Side-chain edits in a minibinder against a YokE-like PH domain-containing protein

The starting design was a helical minibinder of 86 residues that laid its first and third helices against a YokE-like PH domain-containing protein from Actinomycetes. All structures and binding outcomes described here were computed, and none was measured experimentally.

Target sequence: MSESELKRVLHPYLRKETVKVALSVYLGAGWRRAVLGVTERRVLLVKSAYWSVRDKGLLWADPLDEVALGGRPRELHMQGMYTGNTYVRVRRADGSTFRLNPRTNFMGGGDGTRRSVERLYASVENRF

Starting binder sequence: QLFPDNLTPEEELAEFLFRLLFRIVNRRARYLKRNGSKEQSLRFIALMRRRARALLENNPFFSERSFEAKMEYLDDFEEAVEASSQ

The predicted pose of the binder on its target:
Amino acid sequence: MSESELKRVLHPYLRKETVKVALSVYLGAGWRRAVLGVTERRVLLVKSAYWSVRDKGLLWADPLDEVALGGRPRELHMQGMYTGNTYVRVRRADGSTFRLNPRTNFMGGGDGTRRSVERLYASVENRF
Amino acid sequence: QLFPDNLTPEEELAEFLFRLLFRIVNRRARYLKRNGSKEQSLRFIALMRRRARALLENNPFFSERSFEAKMEYLDDFEEAVEASSQ
């Protein structure tokens, strides 16, 4: 999905704010797709259709200063072997935590994914 | 929390295998979307729905949550196939 397509998914839920980061993420071991958006005011997660540019509803939105990211993206290892999967840990305003997979590649991530994650970490300053 | 950090080794393996399954199924789905007929894609979707139901019924490691995620993915794929002119 292109940046403009990601912003289109977020658009219905924006409230006089500009998207600084739009990131395609996967949930539920990769089977579900969502768009994580960061604006000057909030962090939003919007469920999207897997195969088309269509929002399927707002999952949550929290004030930007009440959302935190875990340290740096973690690498998933199984039986001593690097799987090529990464995830970002997120803590919501209500204190709950969860994982986002910014891109699932069988054997590794691409440079575009890394840059998008870097922008995410630059835009959401709180850590937990 | 969708994926707690304190999963047992068995739970971590199950999660990894479910991730691998997604990549295999999604690779085939992408191939069919680009290269297959609508009929081939719909047959694949029907097969994947049948296998998901069989897994839910017969495999204690295949949770209802995993079943629902796979079915939602297949619903989205079917929608895309039906919207295609070919």
């Amino acid at each position: 999905m292109s940046e403009s397509e990601l912003k289109r998914v977020l658009h219905p839920y924006l409230r006089k704010e500009t998207v600084k980061v739009a990131l395609s993420v996967y949930l539920g071991a990769g089977w579900r797709r969502a768009v994580l958006g960061v604006t000057e005011r909030r962090v939003l997660l919007v469920k999207s259709a897997y195969w088309s540019v269509r929002d399927k509803g707002l999952l949550w939105a929290d004030p930007l200063d009440e959302v935190a990211l875990g340290g740096r993206p973690r690498e998933l290892h199984m039986q001593g072997m690097y799987t090529g999967n990464t995830y970002v840990r997120v803590r919501r305003a209500d204190g709950s935590t969860f994982r986002l997979n910014p891109r699932t590649n069988f054997m590794g991530g691409g440079d575009g994914t890394r840059r998008s994650v870097e922008r995410l970490y630059a835009s959401v300053e709180n850590r937990f | 929390q969708l994926f707690p950090d304190n999963l047992t080794p068995e739970e971590e393996l199950a999660e990894f295998l479910f991730r691998l399954l997604f990549r295999i199924v999604n690779r085939r789905a992408r191939y069919l979307k680009r290269n297959g007929s609508k009929e081939q894609s719909l047959r694949f979707i029907a097969l994947m729905r049948r296998r998901a139901r069989a897994l839910l019924e017969n495999n204690p490691f295949f949770s209802e949550r995993s079943f629902e995620a796979k079915m939602e993915y297949l619903d989205d794929f079917e929608e895309a196939v039906e919207a295609s002119s070919q």

Binder Phe18, Leu21, Phe22, Val25, Lys70 and Tyr73 surrounded target Trp31, while binder Ala29, Arg30, Lys33, Tyr73, Phe77 and Ala80 met target Trp51. On helix 3, Glu72, Asp76 and Glu79 paired with basic target residues, and Asp5 in the binder's N-terminal loop formed salt bridges with target Arg89 and Arg99.

The first variant, p.Arg19Met/p.Phe22Arg in helix 1, was predicted to bind more weakly than the starting design, which remained the running best. Arg19 had rested against target Ala29, which methionine only grazed. Arg22 kept the phenylalanine's contacts with target Gly30 and Trp31 and hydrogen-bonded to the Gly30 backbone, but lost target Tyr50. Binder Asn26 gained a hydrogen bond to that tyrosine, while binder Glu72 lost its salt bridge to target Lys56. Neither edit could be blamed alone.

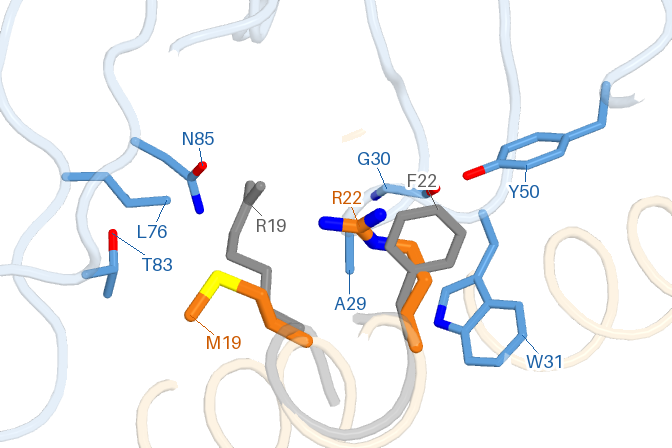
The p.Arg19Met/p.Phe22Arg edits, with old side chains in gray, new ones in orange, and target residues including Ala29, Gly30, Trp31 and Tyr50 in blue. Each close-up shows one of several predicted models, with close polar atoms joined by dashes; the discussion ignores those that don't recur across predictions.

With p.Phe22Trp, predicted binding was also weaker. Tryptophan lay against target Gly30 and Trp31 but, like arginine, gave up the contact with target Tyr50. This suggested that reaching the tyrosine mattered more at this position than a larger aromatic surface.

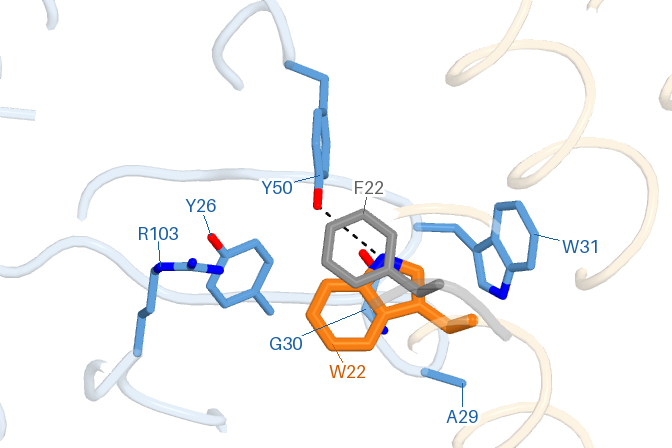
The p.Phe22Trp edit beside target Gly30, Trp31 and Tyr50.

The pair p.Arg30Lys/p.Glu72Ile, in helices 1 and 3, was computed to be strongly unfavorable. Arg30 had contacted target Trp51, and Glu72 had formed salt bridges with target Arg32, Lys47 and Lys56. The variant could not be placed reliably on the target, so its contacts were unknown. Replacing a carboxylate with a hydrocarbon beside this basic cluster seemed the likelier cause, although the edits were not separated.

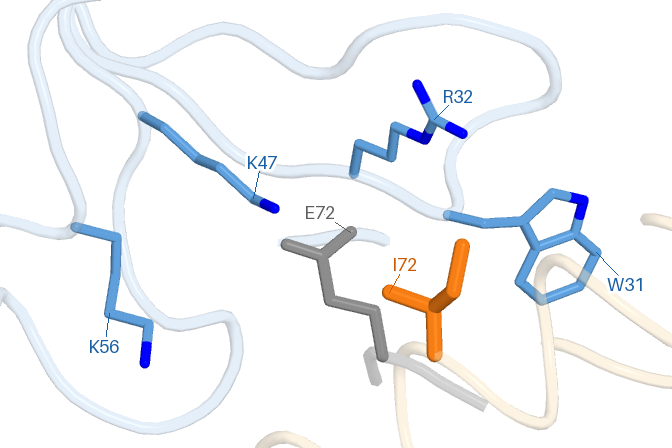
The p.Glu72Ile edit with target Trp31, Arg32, Lys47 and Lys56.

Predicted binding was essentially unchanged by p.Phe16Ala in helix 1, and the edit was not kept. The phenyl ring had leaned on target Met78 and Thr83, whereas alanine found no lasting partner, so those contacts apparently contributed little.

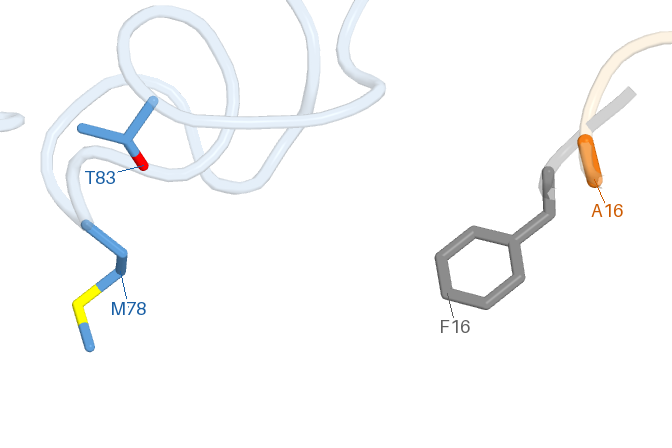
The p.Phe16Ala edit near target Met78 and Thr83.

The helix 1 variant p.Val25Tyr was predicted to bind more weakly. Both side chains touched target Trp31, but with tyrosine present, binder Leu21 lost that tryptophan and binder Phe16 lost target Met78. New contacts from binder Asp5 to target Thr97 and from binder Arg23 to target Met81 evidently did not compensate. The bulky ring may have crowded a site that compact valine already fitted.

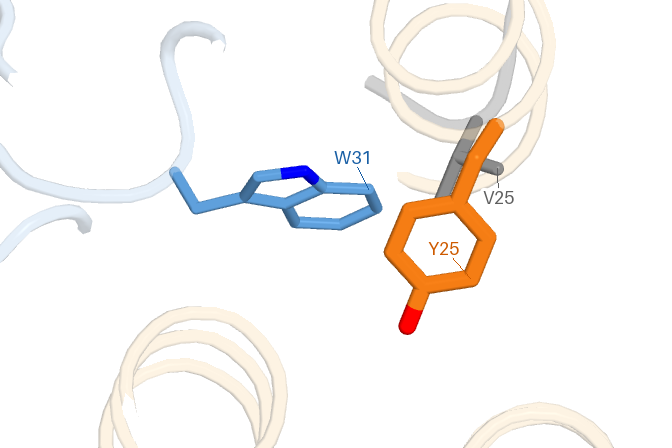
The p.Val25Tyr edit next to target Trp31.

For p.Asn26His/p.Lys70Val, predicted binding was stronger, and this variant became the running best. In helix 1, Asn26 had only brushed target Tyr50 and Trp51, whereas histidine settled against both. In helix 3, valine preserved the lysine's contact with target Trp31, and binder Asp76 gained a contact with target Ala49. An imidazole offers aromatic neighbors a flat face, and valine supplies nonpolar surface without a charge, so either edit or both could have helped.

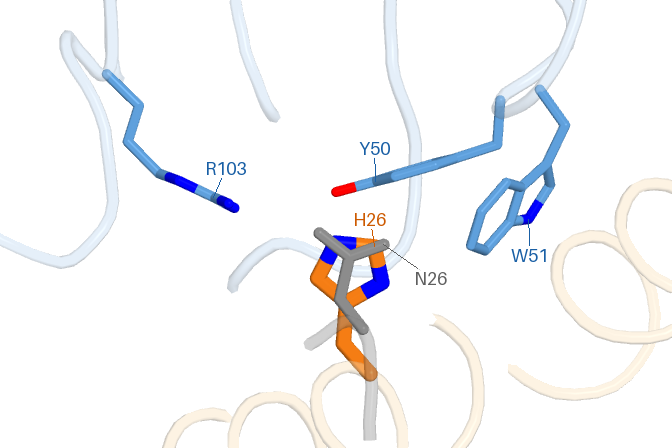
The p.Asn26His edit with target Tyr50, Trp51 and Arg103.

On this new background, p.Leu2Glu in the N-terminal loop made no appreciable difference to predicted binding and was set aside. Leucine had lain against target Leu27 and Phe98, while glutamate held no persistent contact, implying that this hydrophobic contact was dispensable.

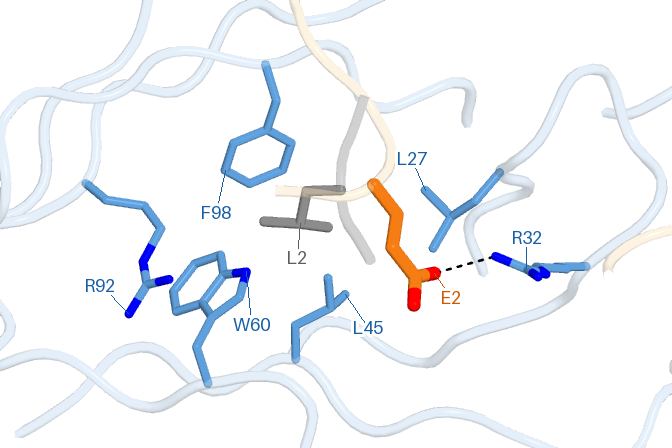
The p.Leu2Glu edit with target residues including Leu27 and Phe98.

Predicted binding became much weaker with p.Ala29Arg in helix 1. Alanine had sat against target Trp51, but arginine only skimmed that ring and target Tyr50. The binder shifted, and its Phe77 and Ala80 both lost hold of the tryptophan, although binder Leu7 reached target Arg99 and binder Glu79 paired with target Lys56. The small methyl group had probably left room for the indole that a long, charged side chain could not.

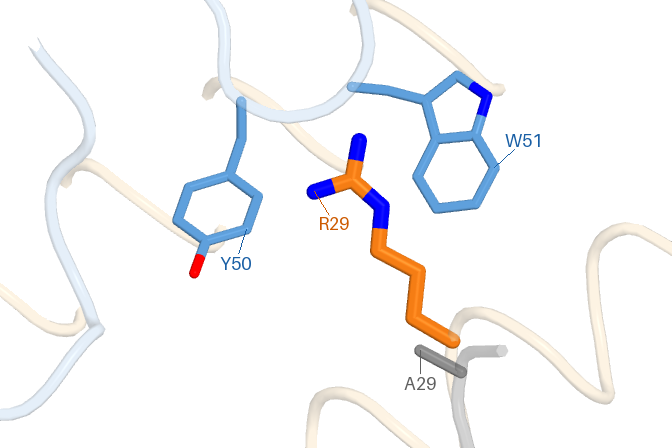
The p.Ala29Arg edit beside target Tyr50 and Trp51.

The edit p.Phe16Trp was computed to be roughly neutral and was not retained. It exchanged a contact with target Met78 for one with target Phe106. Since neither shrinking nor enlarging this side chain mattered, position 16 appeared to carry little of the interface.

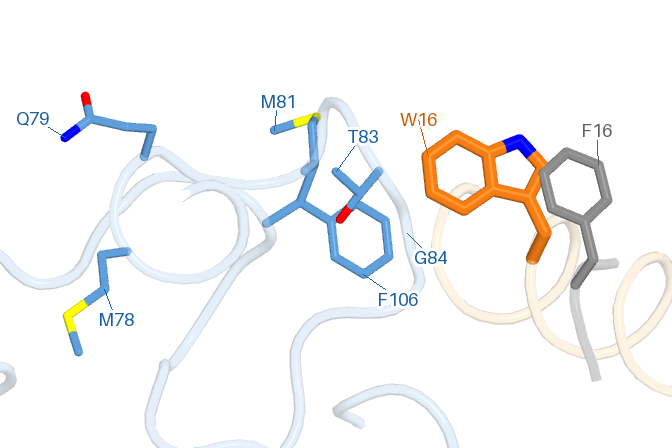
The p.Phe16Trp edit among target residues including Met78, Thr83 and Phe106.

With p.Val70Leu in helix 3, the design was predicted to bind more weakly than the running best. Leucine still touched target Trp31, but binder Asp76 lost its packing against target Ala49 and Tyr50, and binder Phe3 lost target Ala29. Leucine, which branches farther from the backbone than valine, may have altered how the helix was seated.

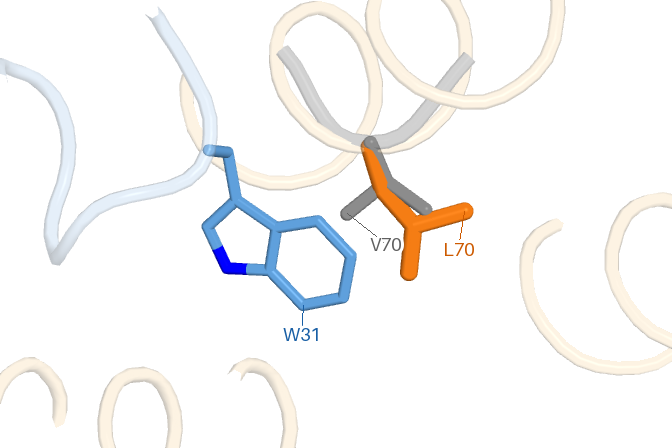
The p.Val70Leu edit next to target Trp31.

The variant p.Phe22His was predicted to bind more tightly, and the edit was carried forward. Histidine retained the packing against target Gly30 and Trp31 while forming hydrogen bonds to the Gly30 backbone and to target Tyr50, which phenylalanine had simply touched. Arginine had also bonded to that backbone, but both it and tryptophan had lost the tyrosine. A compact ring with polar nitrogens therefore seemed suited to engaging both partners at once.

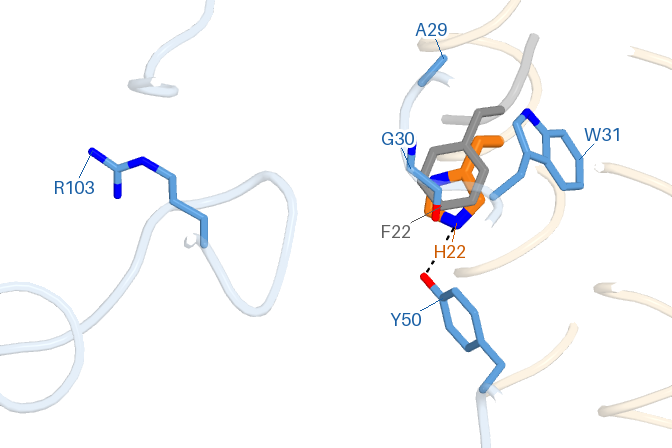
The p.Phe22His edit with target Gly30, Trp31 and Tyr50.

Against the updated running best, p.Glu68Asp in helix 3 left predicted binding about the same and was not adopted. Either acid made only glancing contact with target Arg32, consistent with a peripheral position. Binder Phe16 lost its contact with target Gln79 at no evident cost.

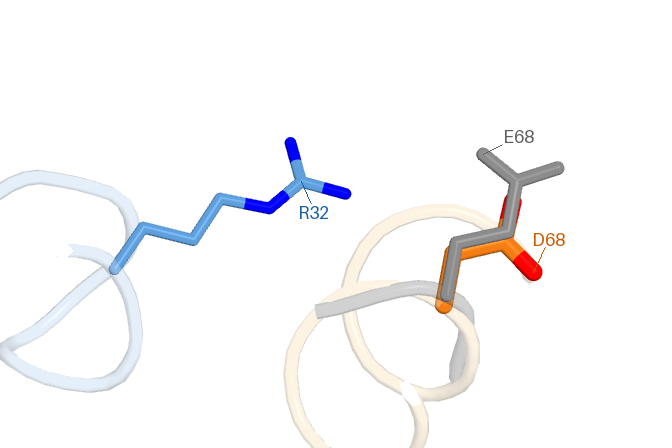
The p.Glu68Asp edit near target Arg32.

The computed effect of p.Ala80Tyr, also in helix 3, was negligible, so alanine stayed. Both residues contacted target Trp51, and binder Asp5 gained a salt bridge to target Arg89. This side of the tryptophan seemed to have room for a large ring without rewarding it.

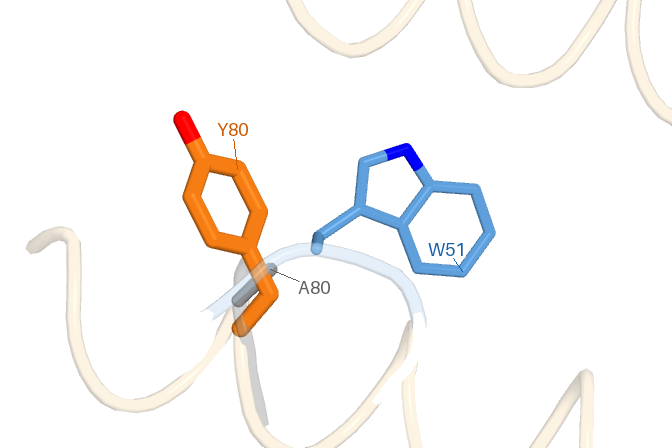
The p.Ala80Tyr edit beside target Trp51.

The loop variant p.Leu2Asp was predicted to bind about as tightly as the running best and did not replace it. Leu2 had no stable partner in this background, and aspartate only grazed target Leu27 and Gly28. As with glutamate, an acid here appeared to be merely tolerated.

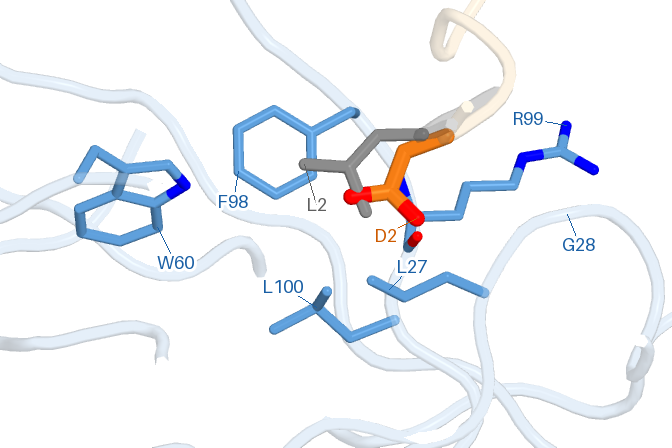
The p.Leu2Asp edit with target residues including Leu27, Gly28 and Phe98.

Predicted binding also held level with p.Arg65Pro in helix 3, which was not kept. Arginine had made no sustained contact, and proline scarcely reached target Arg32. Proline often disrupts helices, but its location near the start of this one may have made it acceptable.

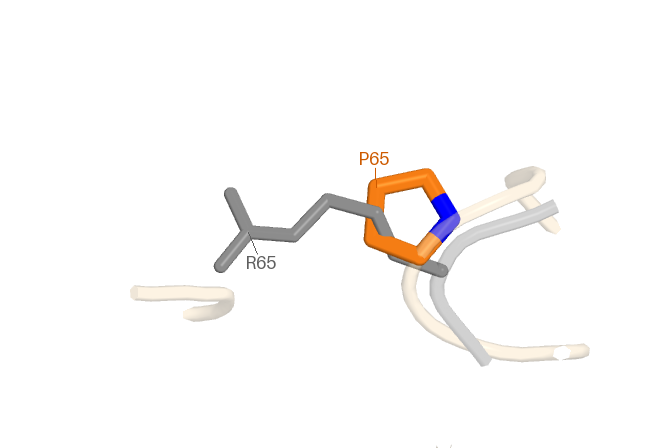
The p.Arg65Pro edit, with no target residue near enough to be drawn.

The edit p.Leu7Arg in the N-terminal loop was computed to be favorable and entered the running best. Leucine had not engaged the target consistently, whereas arginine lay against target Arg99 despite their like charges. Binder Glu12 gained a salt bridge to that same residue, and binder Asp5 gained a salt bridge to target Arg89 and a hydrogen bond to target Thr97. Arginines can stack when nearby acids offset their repulsion, so the benefit plausibly came from this wider polar network.

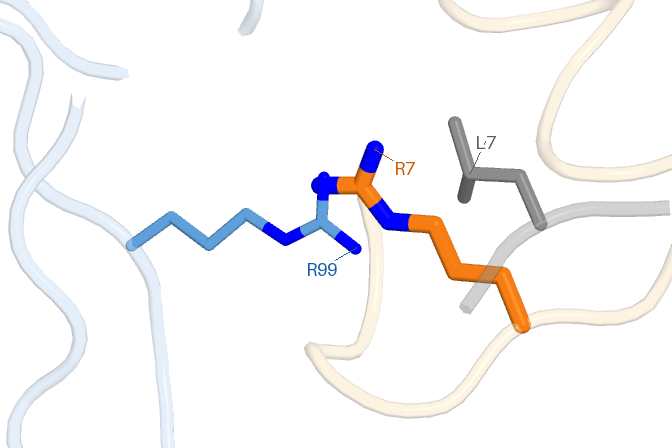
The p.Leu7Arg edit next to target Arg99.

With p.Leu21Val in helix 1, predicted binding hardly moved, and leucine was retained. Valine maintained the contact with target Trp31, suggesting that either aliphatic residue sufficed. Binder Leu13 and Arg19 picked up target Met78 and Asn85, respectively, and binder Phe16 traded target Gln79 for Thr83, with no net effect.

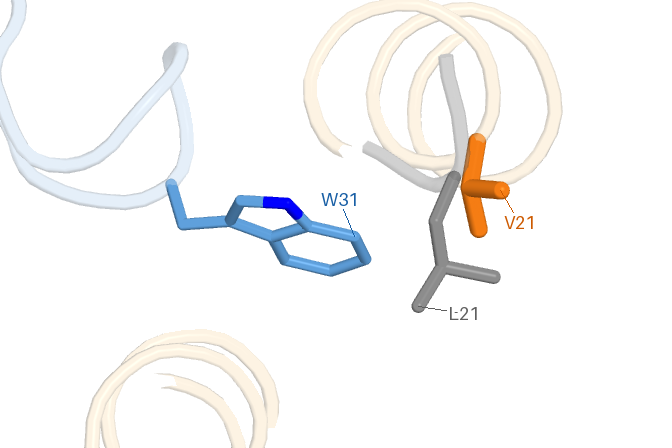
The p.Leu21Val edit beside target Trp31.

The best design overall carried p.Leu7Arg/p.Phe22His/p.Asn26His/p.Lys70Val. It was predicted to bind much more tightly than the starting design, and its interface was modelled with confidence.

Final binder sequence: QLFPDNRTPEEELAEFLFRLLHRIVHRRARYLKRNGSKEQSLRFIALMRRRARALLENNPFFSERSFEAVMEYLDDFEEAVEASSQ

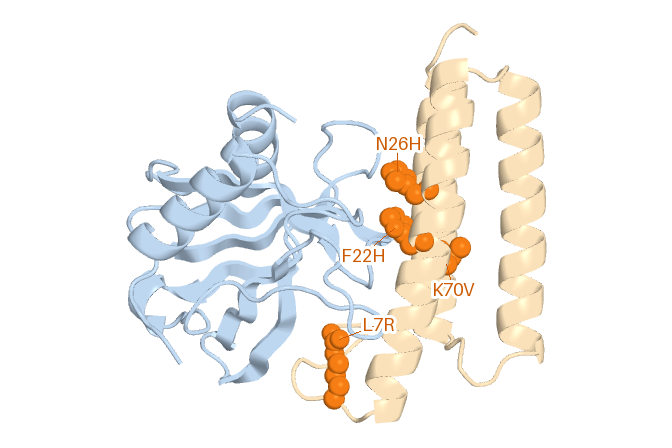
The whole final complex, with the target in pale blue, the binder in pale orange, and side chains that differ from the start as orange spheres.

Taken together, the predictions favored a binder that fitted closely around target Trp31, Tyr50 and Trp51. On the binder, this meant histidine at position 22 to combine packing with hydrogen bonds, valine at 25, alanine at 29, and His26 together with Val70, alongside the unedited aromatics Phe18, Tyr73 and Phe77. They also favored Arg7 with Asp5 and Glu12 near target Arg99, and probably an acid at binder position 72 facing target Arg32, Lys47 and Lys56, although that acid was only removed in a paired edit. Binder positions 2, 16, 21, 65, 68 and 80 tolerated the substitutions tried. The predictions argued against added bulk at positions 25 and 29, leucine in place of valine at 70, and side chains at 22 that let go of target Tyr50.